The target was a deaminase from Bacillales.

Target sequence: MTKQVVWTNDAPQPVGQYSPATRYGNLLVVGGNGPINHNTGEVVRGNFKEEARLTLKNMQAVIEAGGSSLSNVLKVTVYLANIKDFDEFNEVYSEFFPDVKSAPTRAVVGVAGLWGGISVETECLAVVNEE

Starting minibinder sequence: GEKLLHRAKRADGSIRRIVERDRQELTIIVDKDGNERIQGLVYTGKNPKAQEAFQKVVAAMRQNRPSAEIQALKEEFVRLLQQ

Backbone model:
């Protein structure tokens, strides 16, 4: 098996030496996504819940382009510029992962800062099922 | 030729197809009128022409080139992957 690279027009384009996701066999590794409008390339600011929703929508688009789905996500890692945004993040997160019994594993951490001064960044691991 | 790997109806009524073509996977959205667009691509880094085309997309984005130019470069990248 050979490492594969995922590209999608439905999520922000890379602006450096990184890929939206990589895949090896059925394992999909999705890189960090933030609150970026993929049509303009601009960071969306001013409302944390809107930023979190856009971030998760971008991550979802990459997951789907890699041949997976939200239901096949194994693990989500969440980076918050301000840990006090945790409860608002959880409200938005439940729109994407509403089933507690099948939710991916998760870690949420407050960090000293995120690139571009963004409020939230997420990454994940997922599987591509042969159906 | 191409091999169908997955097909599913989306909530908005469009169809998502994943096909294998020339050892690469394309995700295609088909709208209600039958119009197709490429949503995404899974490829190896071993196609030199496609690798070069992708680097042009990245460079244009980093230089803040016009969106129409960036879109044309993206389309050329996808075309080269499909051969």

All structures and effects on binding were computed by a predictive model, and none was measured.

## Mutant 1: H6N

H6N left predicted binding essentially unchanged from the starting design, which served as the first template (the best design so far). Neither histidine nor asparagine at this position in the binder's first strand made steady contact with the target. Elsewhere, binder Thr27 gained a hydrogen bond to the backbone of target Ala65, without evident benefit. The template was kept.

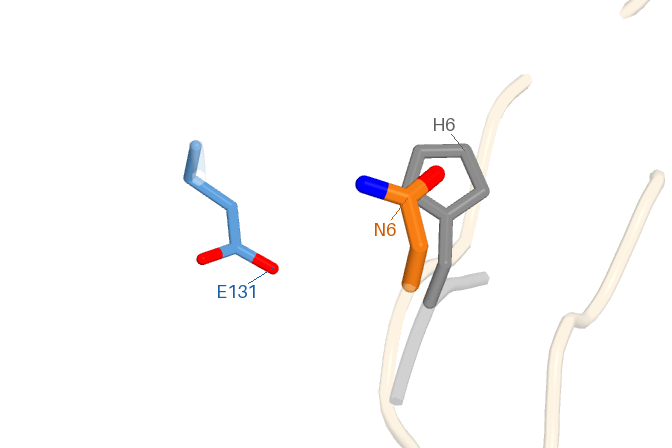
Close-up of H6N, with the old side chain in gray, the new one in orange and target Glu131 in blue. The close-ups each come from a single predicted structure, whose polar contacts are dashed; the text goes by what most predictions agree on, which may be fewer bonds.

## Mutant 2: N64K

The N64K mutant performed about as well as the template in silico. Binder Asn64, in a loop, had no stable partner on the target, whereas the longer, positively charged lysine formed a salt bridge with target Glu42. An ion pair on a flexible loop may have been worth little. The substitution was not retained.

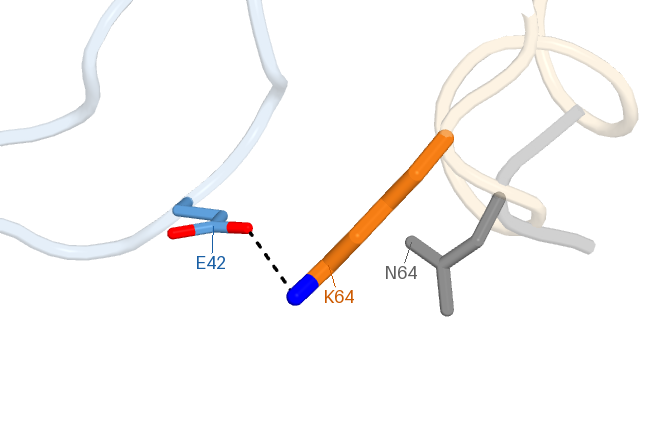
N64K and target Glu42, with the old binder laid onto the new pose.

## Mutant 3: G40W, F54Y, K74T

Together, G40W, F54Y and K74T were predicted to impair binding. In the template, Gly40 in the fourth strand lightly touched target Trp7, Thr8 and Ala65, and Phe54 in the first helix grazed target Trp7 and Pro14. Binder Lys74, in the second helix, hydrogen-bonded to target Asn9 and rested against Gln13.

The mutant could not be placed on the target with confidence and was discarded. Tryptophan may have been too bulky for the glycine site, and threonine too short to replace the lysine, but the three effects were not separated.

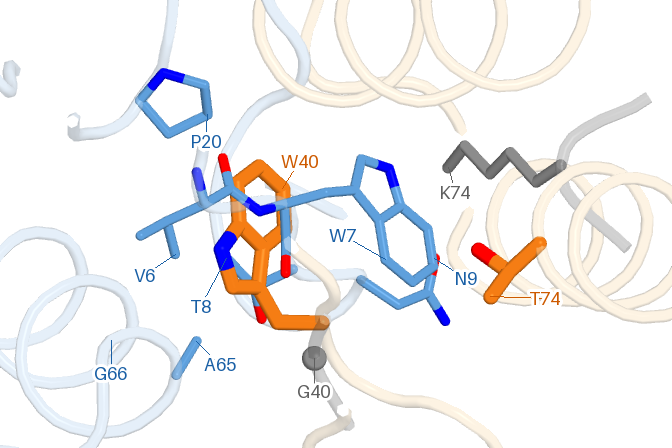
G40W and K74T with the mutant laid onto the template's pose, near target residues including Trp7, Thr8, Asn9 and Ala65.

## Mutant 4: T44D

T44D produced a predicted gain, and the mutant became the template. Like the threonine before it, this loop aspartate only brushed target Thr2, Lys3 and Gln4. Elsewhere, binder His6, Lys46 and Met61 gained packing against target Glu131, Thr2 and Trp7, respectively. Packing was lost between binder Tyr43 and target Val5, and between binder Phe77 and Val78 and target Trp7. A negative charge near target Lys3 may have helped, although no salt bridge appeared.

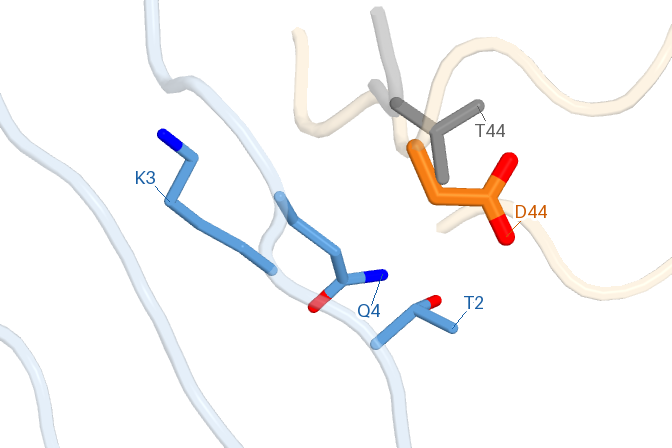
T44D beside target Thr2, Lys3 and Gln4.

## Mutant 5: Y43L

The Y43L mutant underperformed the template in silico. In the binder's fourth strand, leucine preserved the tyrosine's main-chain hydrogen bond with target Val5 and added packing against Val5 and Trp7. Binder Thr27 also met target Ala65. However, binder Lys46 lost contact with target Thr2, as did binder Met61 with target Trp7. The added hydrophobic contact may have come at the expense of the wider fit, and tyrosine was kept.

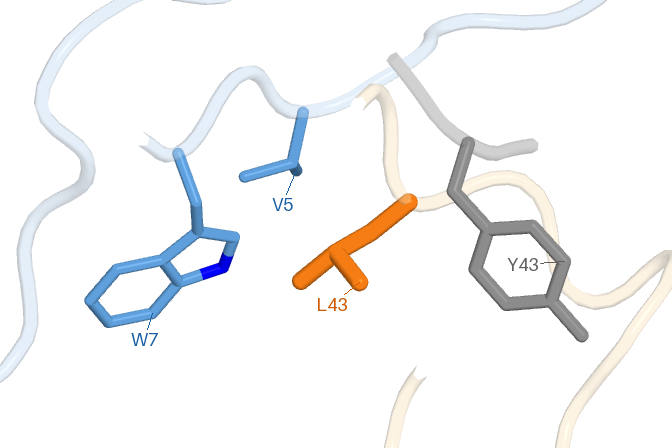
Y43L with target Val5 and Trp7.

## Mutant 6: R23G

R23G was predicted to stabilize the complex greatly and was carried forward. Neither arginine nor glycine in this binder loop steadily engaged the target, and the only contact change was the loss of packing between binder His6 and target Glu131. The contacts did not explain the gain. Glycine may have eased the turn before the third strand, since it can adopt backbone angles that strain other residues.

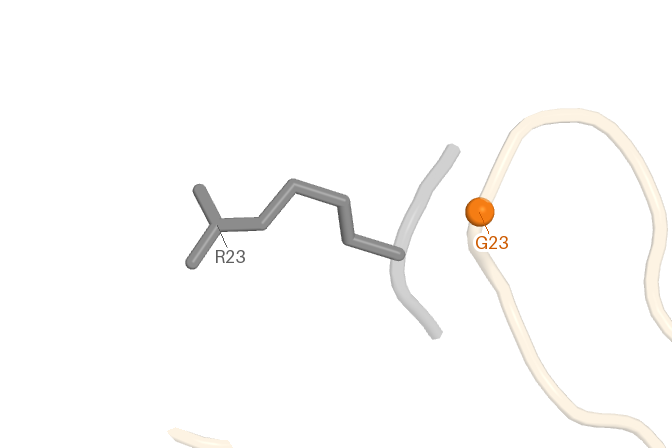
R23G, with no target residue close enough to be drawn.

## Mutant 7: Q39E

Q39E caused a large predicted loss. Binder Gln39, in the fourth strand, had bonded through its backbone to target Thr8, and had both hydrogen-bonded to and lain against target Glu64. With glutamate, the model found no reliable binding arrangement. Glutamate has nearly the same shape but lacks the amide's hydrogen-bond donor, and its charge was probably repelled by target Glu64 and nearby Asp10. The template was unchanged.

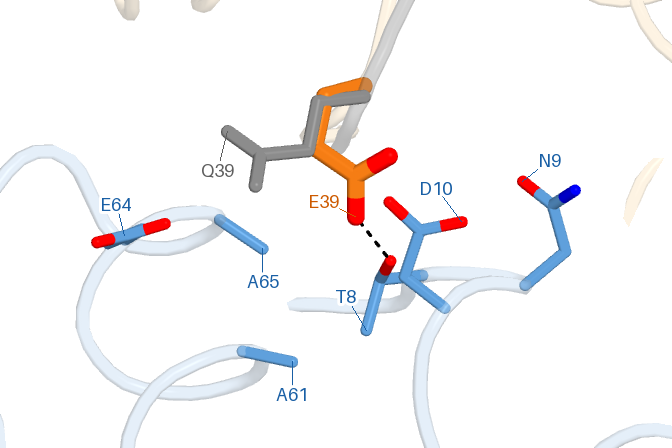
Q39E among target Thr8, Asn9, Asp10, Ala61, Glu64 and Ala65.

## Mutant 8: E25S, L26I, L80A

The mutant combining E25S, L26I and L80A outperformed the template in silico and replaced it. In the binder's third strand, the salt bridge from Glu25 to target Arg23 became a hydrogen bond from serine. Binder positions 26, in the same strand, and 80, in the second helix, had no lasting target contact before or after.

Binder Gly23 and Gln24 gained hydrogen bonds to target Gln4, and binder Thr27 gained one to the backbone of target Glu64. Binder Arg16 and Gln39 lost their bonds to that glutamate, and Gln39 no longer lay against it. The smaller serine may have let the strand settle closer, but no single substitution could be credited.

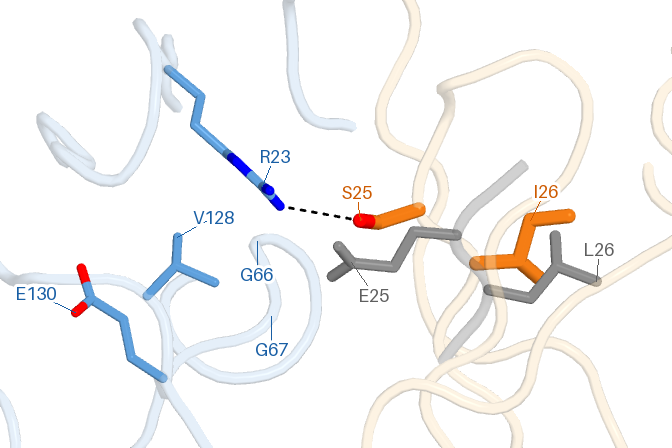
E25S and L26I with target Arg23, Gly66, Gly67, Val128 and Glu130.

## Mutant 9: Q24N, D33A, N64K

With Q24N, D33A and N64K, the binder was about as likely to bind as the template, by the model. The shorter amide of Asn24, in the third strand, maintained the hydrogen bond to target Gln4, and binder loop position 33 still had no steady contact. At binder position 64, a glancing contact with target His38 gave way to packing against Thr40. Binder Arg16 also regained its bond to the backbone of target Glu64. None of the substitutions was adopted.

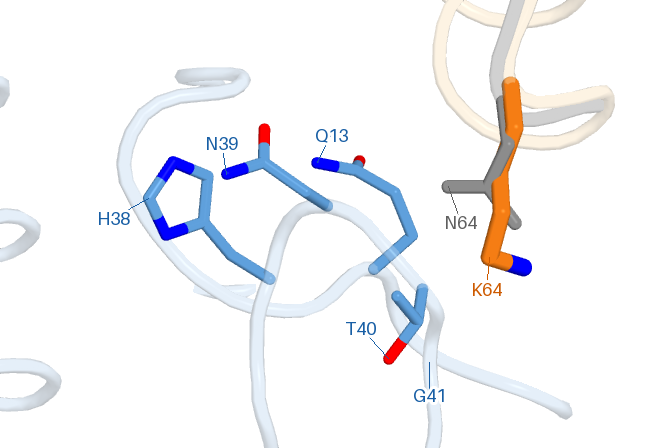
N64K in the triple mutant, with target Gln13, His38, Asn39, Thr40 and Gly41.

## Mutant 10: N64K

N64K alone, on the current template, was predicted to be neutral. The lysine again lay against target Thr40 where asparagine had skimmed His38, and binder Arg62 lost a hydrogen bond to the backbone of target Gly16. As in mutant 2, a new contact from this loop brought no net advantage, so asparagine stayed.

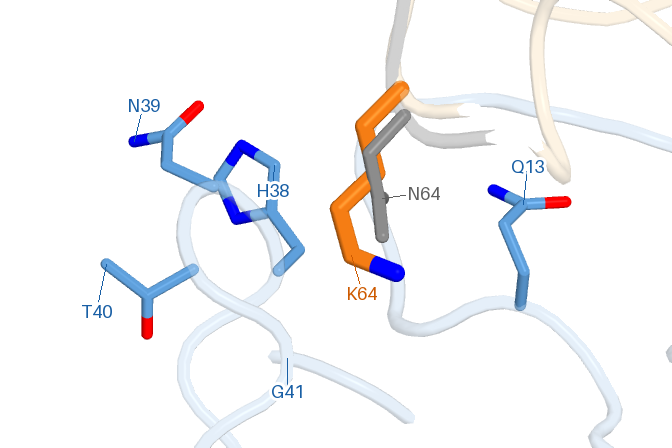
N64K alone, with target Gln13, His38, Asn39, Thr40 and Gly41.

## Mutant 11: Q39I

Q39I was predicted to destabilize the complex and was not kept. In this template, binder Gln39 hydrogen-bonded to the backbones of target Ala61 and Ala65 and rested against Asp10 and Ala65. Isoleucine retained the main-chain bond to target Thr8 and contacted Asp10 and Glu64, but its nonpolar side chain could not replace the amide's bonds. Binder Phe54 and Arg62 also lost packing against target Val5 and Trp7, respectively. Taken with Q39E, this suggested that the site favored a polar but uncharged side chain.

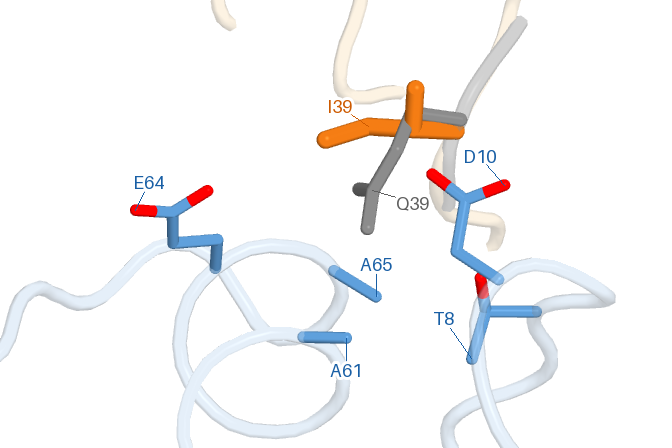
Q39I among target Thr8, Asp10, Ala61, Glu64 and Ala65.

## Mutant 12: K74Y

By the model, K74Y made the binder far less likely to bind. The lysine's hydrogen bond to target Asn9 disappeared, and tyrosine made only marginal contact with target Trp7. Binder Gln39 also shifted from target Ala61 and Ala65 to Glu64. The rigid ring apparently could not stand in for a flexible chain ending in an amine, and lysine was retained.

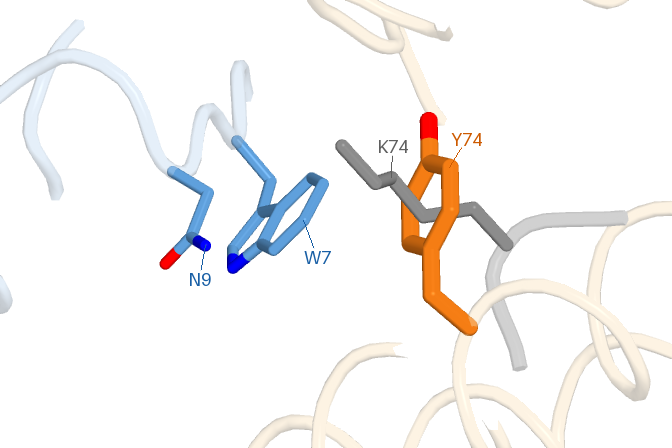
K74Y with target Trp7 and Asn9.

## Mutant 13: K74L

K74L gave a predicted loss, though a smaller one than K74Y. Leucine could not form the hydrogen bond to target Asn9 and found no other steady contact. Binder Ser67 bonded to that asparagine instead, while binder Thr27 lost its bond to target Glu64 and binder Gln39 lost contacts with target Asp10 and Ala61. Both single replacements of Lys74 thus suggested that it helped hold the interface in position. The template stood.

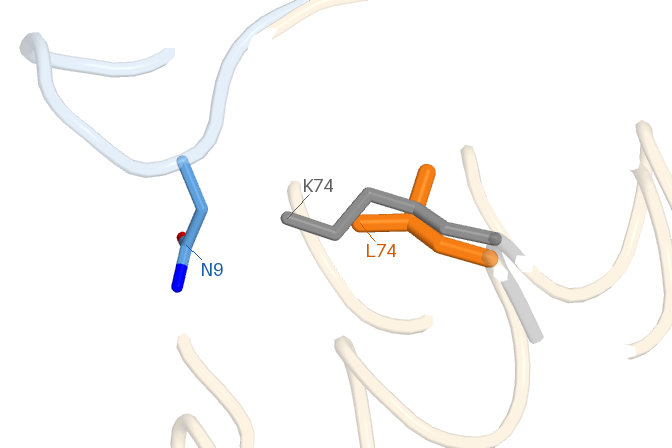
K74L with target Asn9.

## Mutant 14: Y43G

Y43G was predicted to impair binding severely and was rejected. Binder Tyr43 had paired with target Val5 through a main-chain hydrogen bond, which glycine could in principle also form, yet the mutant had no dependable modelled placement. Glycine favors strands poorly and may have loosened the pairing edge. Since leucine also fell short, the aromatic side chain may have supported the strand's shape.

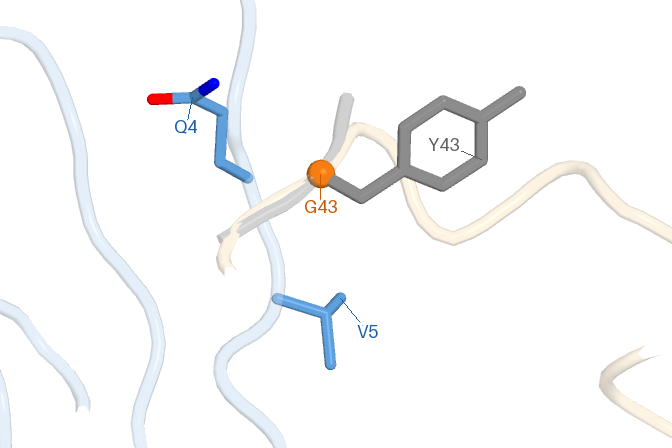
Y43G beside target Gln4 and Val5.

## Mutant 15: M61Y

The M61Y mutant underperformed the template by a wide margin in silico. From the binder's first helix, Met61 had nestled against target Trp7, Thr8, Asn9 and Gln13, of which tyrosine kept only Trp7 and Gln13. Binder Phe54 also lost its packing with target Val5, as did binder Arg62 with target Trp7. Flexible methionine probably fitted this surface better than a broad, rigid ring, and it was kept.

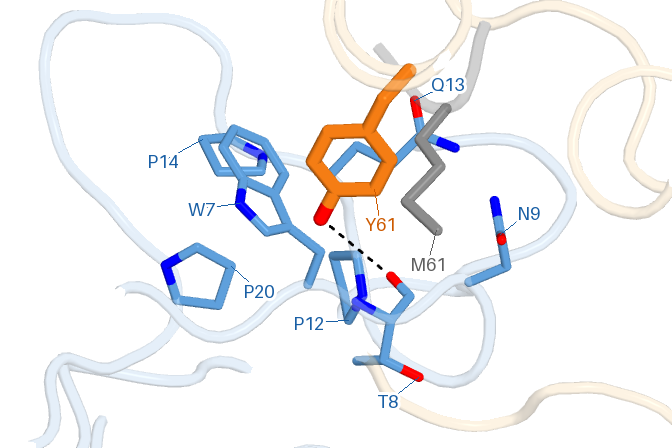
M61Y among target residues including Trp7, Thr8, Asn9 and Gln13.

## Mutant 16: R37E

R37E was predicted to destabilize the complex. Binder Arg37, in the fourth strand, had formed a salt bridge with target Asp10, and glutamate instead put a negative charge beside that aspartate. The switch from attraction to repulsion probably explained the loss, which a restored bond from binder Arg16 to the backbone of target Glu64 did not offset. The substitution was dropped.

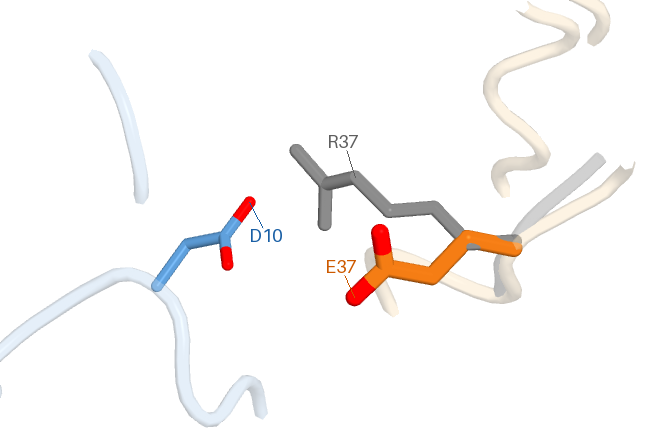
R37E with target Asp10.

## Final design and target preferences

The best design overall was mutant 8, which carried R23G, E25S, L26I, T44D and L80A. It far outperformed the starting design in silico, and its interface was predicted with confidence.

Final sequence: GEKLLHRAKRADGSIRRIVERDGQSITIIVDKDGNERIQGLVYDGKNPKAQEAFQKVVAAMRQNRPSAEIQALKEEFVRALQQ

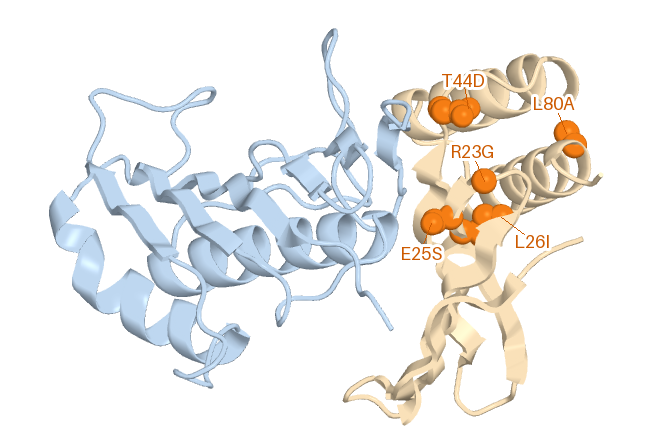
The final complex, with the target in pale blue, the binder in pale orange and side chains that differ from the start as orange spheres.

The predictions favored a binder strand paired with the target's N-terminal strand, with the backbones of binder Gln39, Leu41 and Tyr43 bonded to target Thr8, Trp7 and Val5. Along that binder strand, they preferred a positive residue at 37 facing target Asp10, a neutral amide at 39, and tyrosine over leucine or glycine at 43. Binder Phe54, Val58, Met61 and Arg62 covered target Trp7, with flexible methionine preferred to tyrosine at 61, while lysine at binder position 74 reached target Asn9.

In the binder's loops, glycine at 23 and aspartate at 44 were favored for reasons the contacts left uncertain. Serine at 25, facing target Arg23, was supported only as part of a combination, and extra contacts from binder position 64 added no predicted benefit. The predictions argued against negative charge at binder positions 37 and 39, aliphatic replacements for the hydrogen-bonding residues at 39 and 74, bulky rings at 61 and 74, and glycine at 43.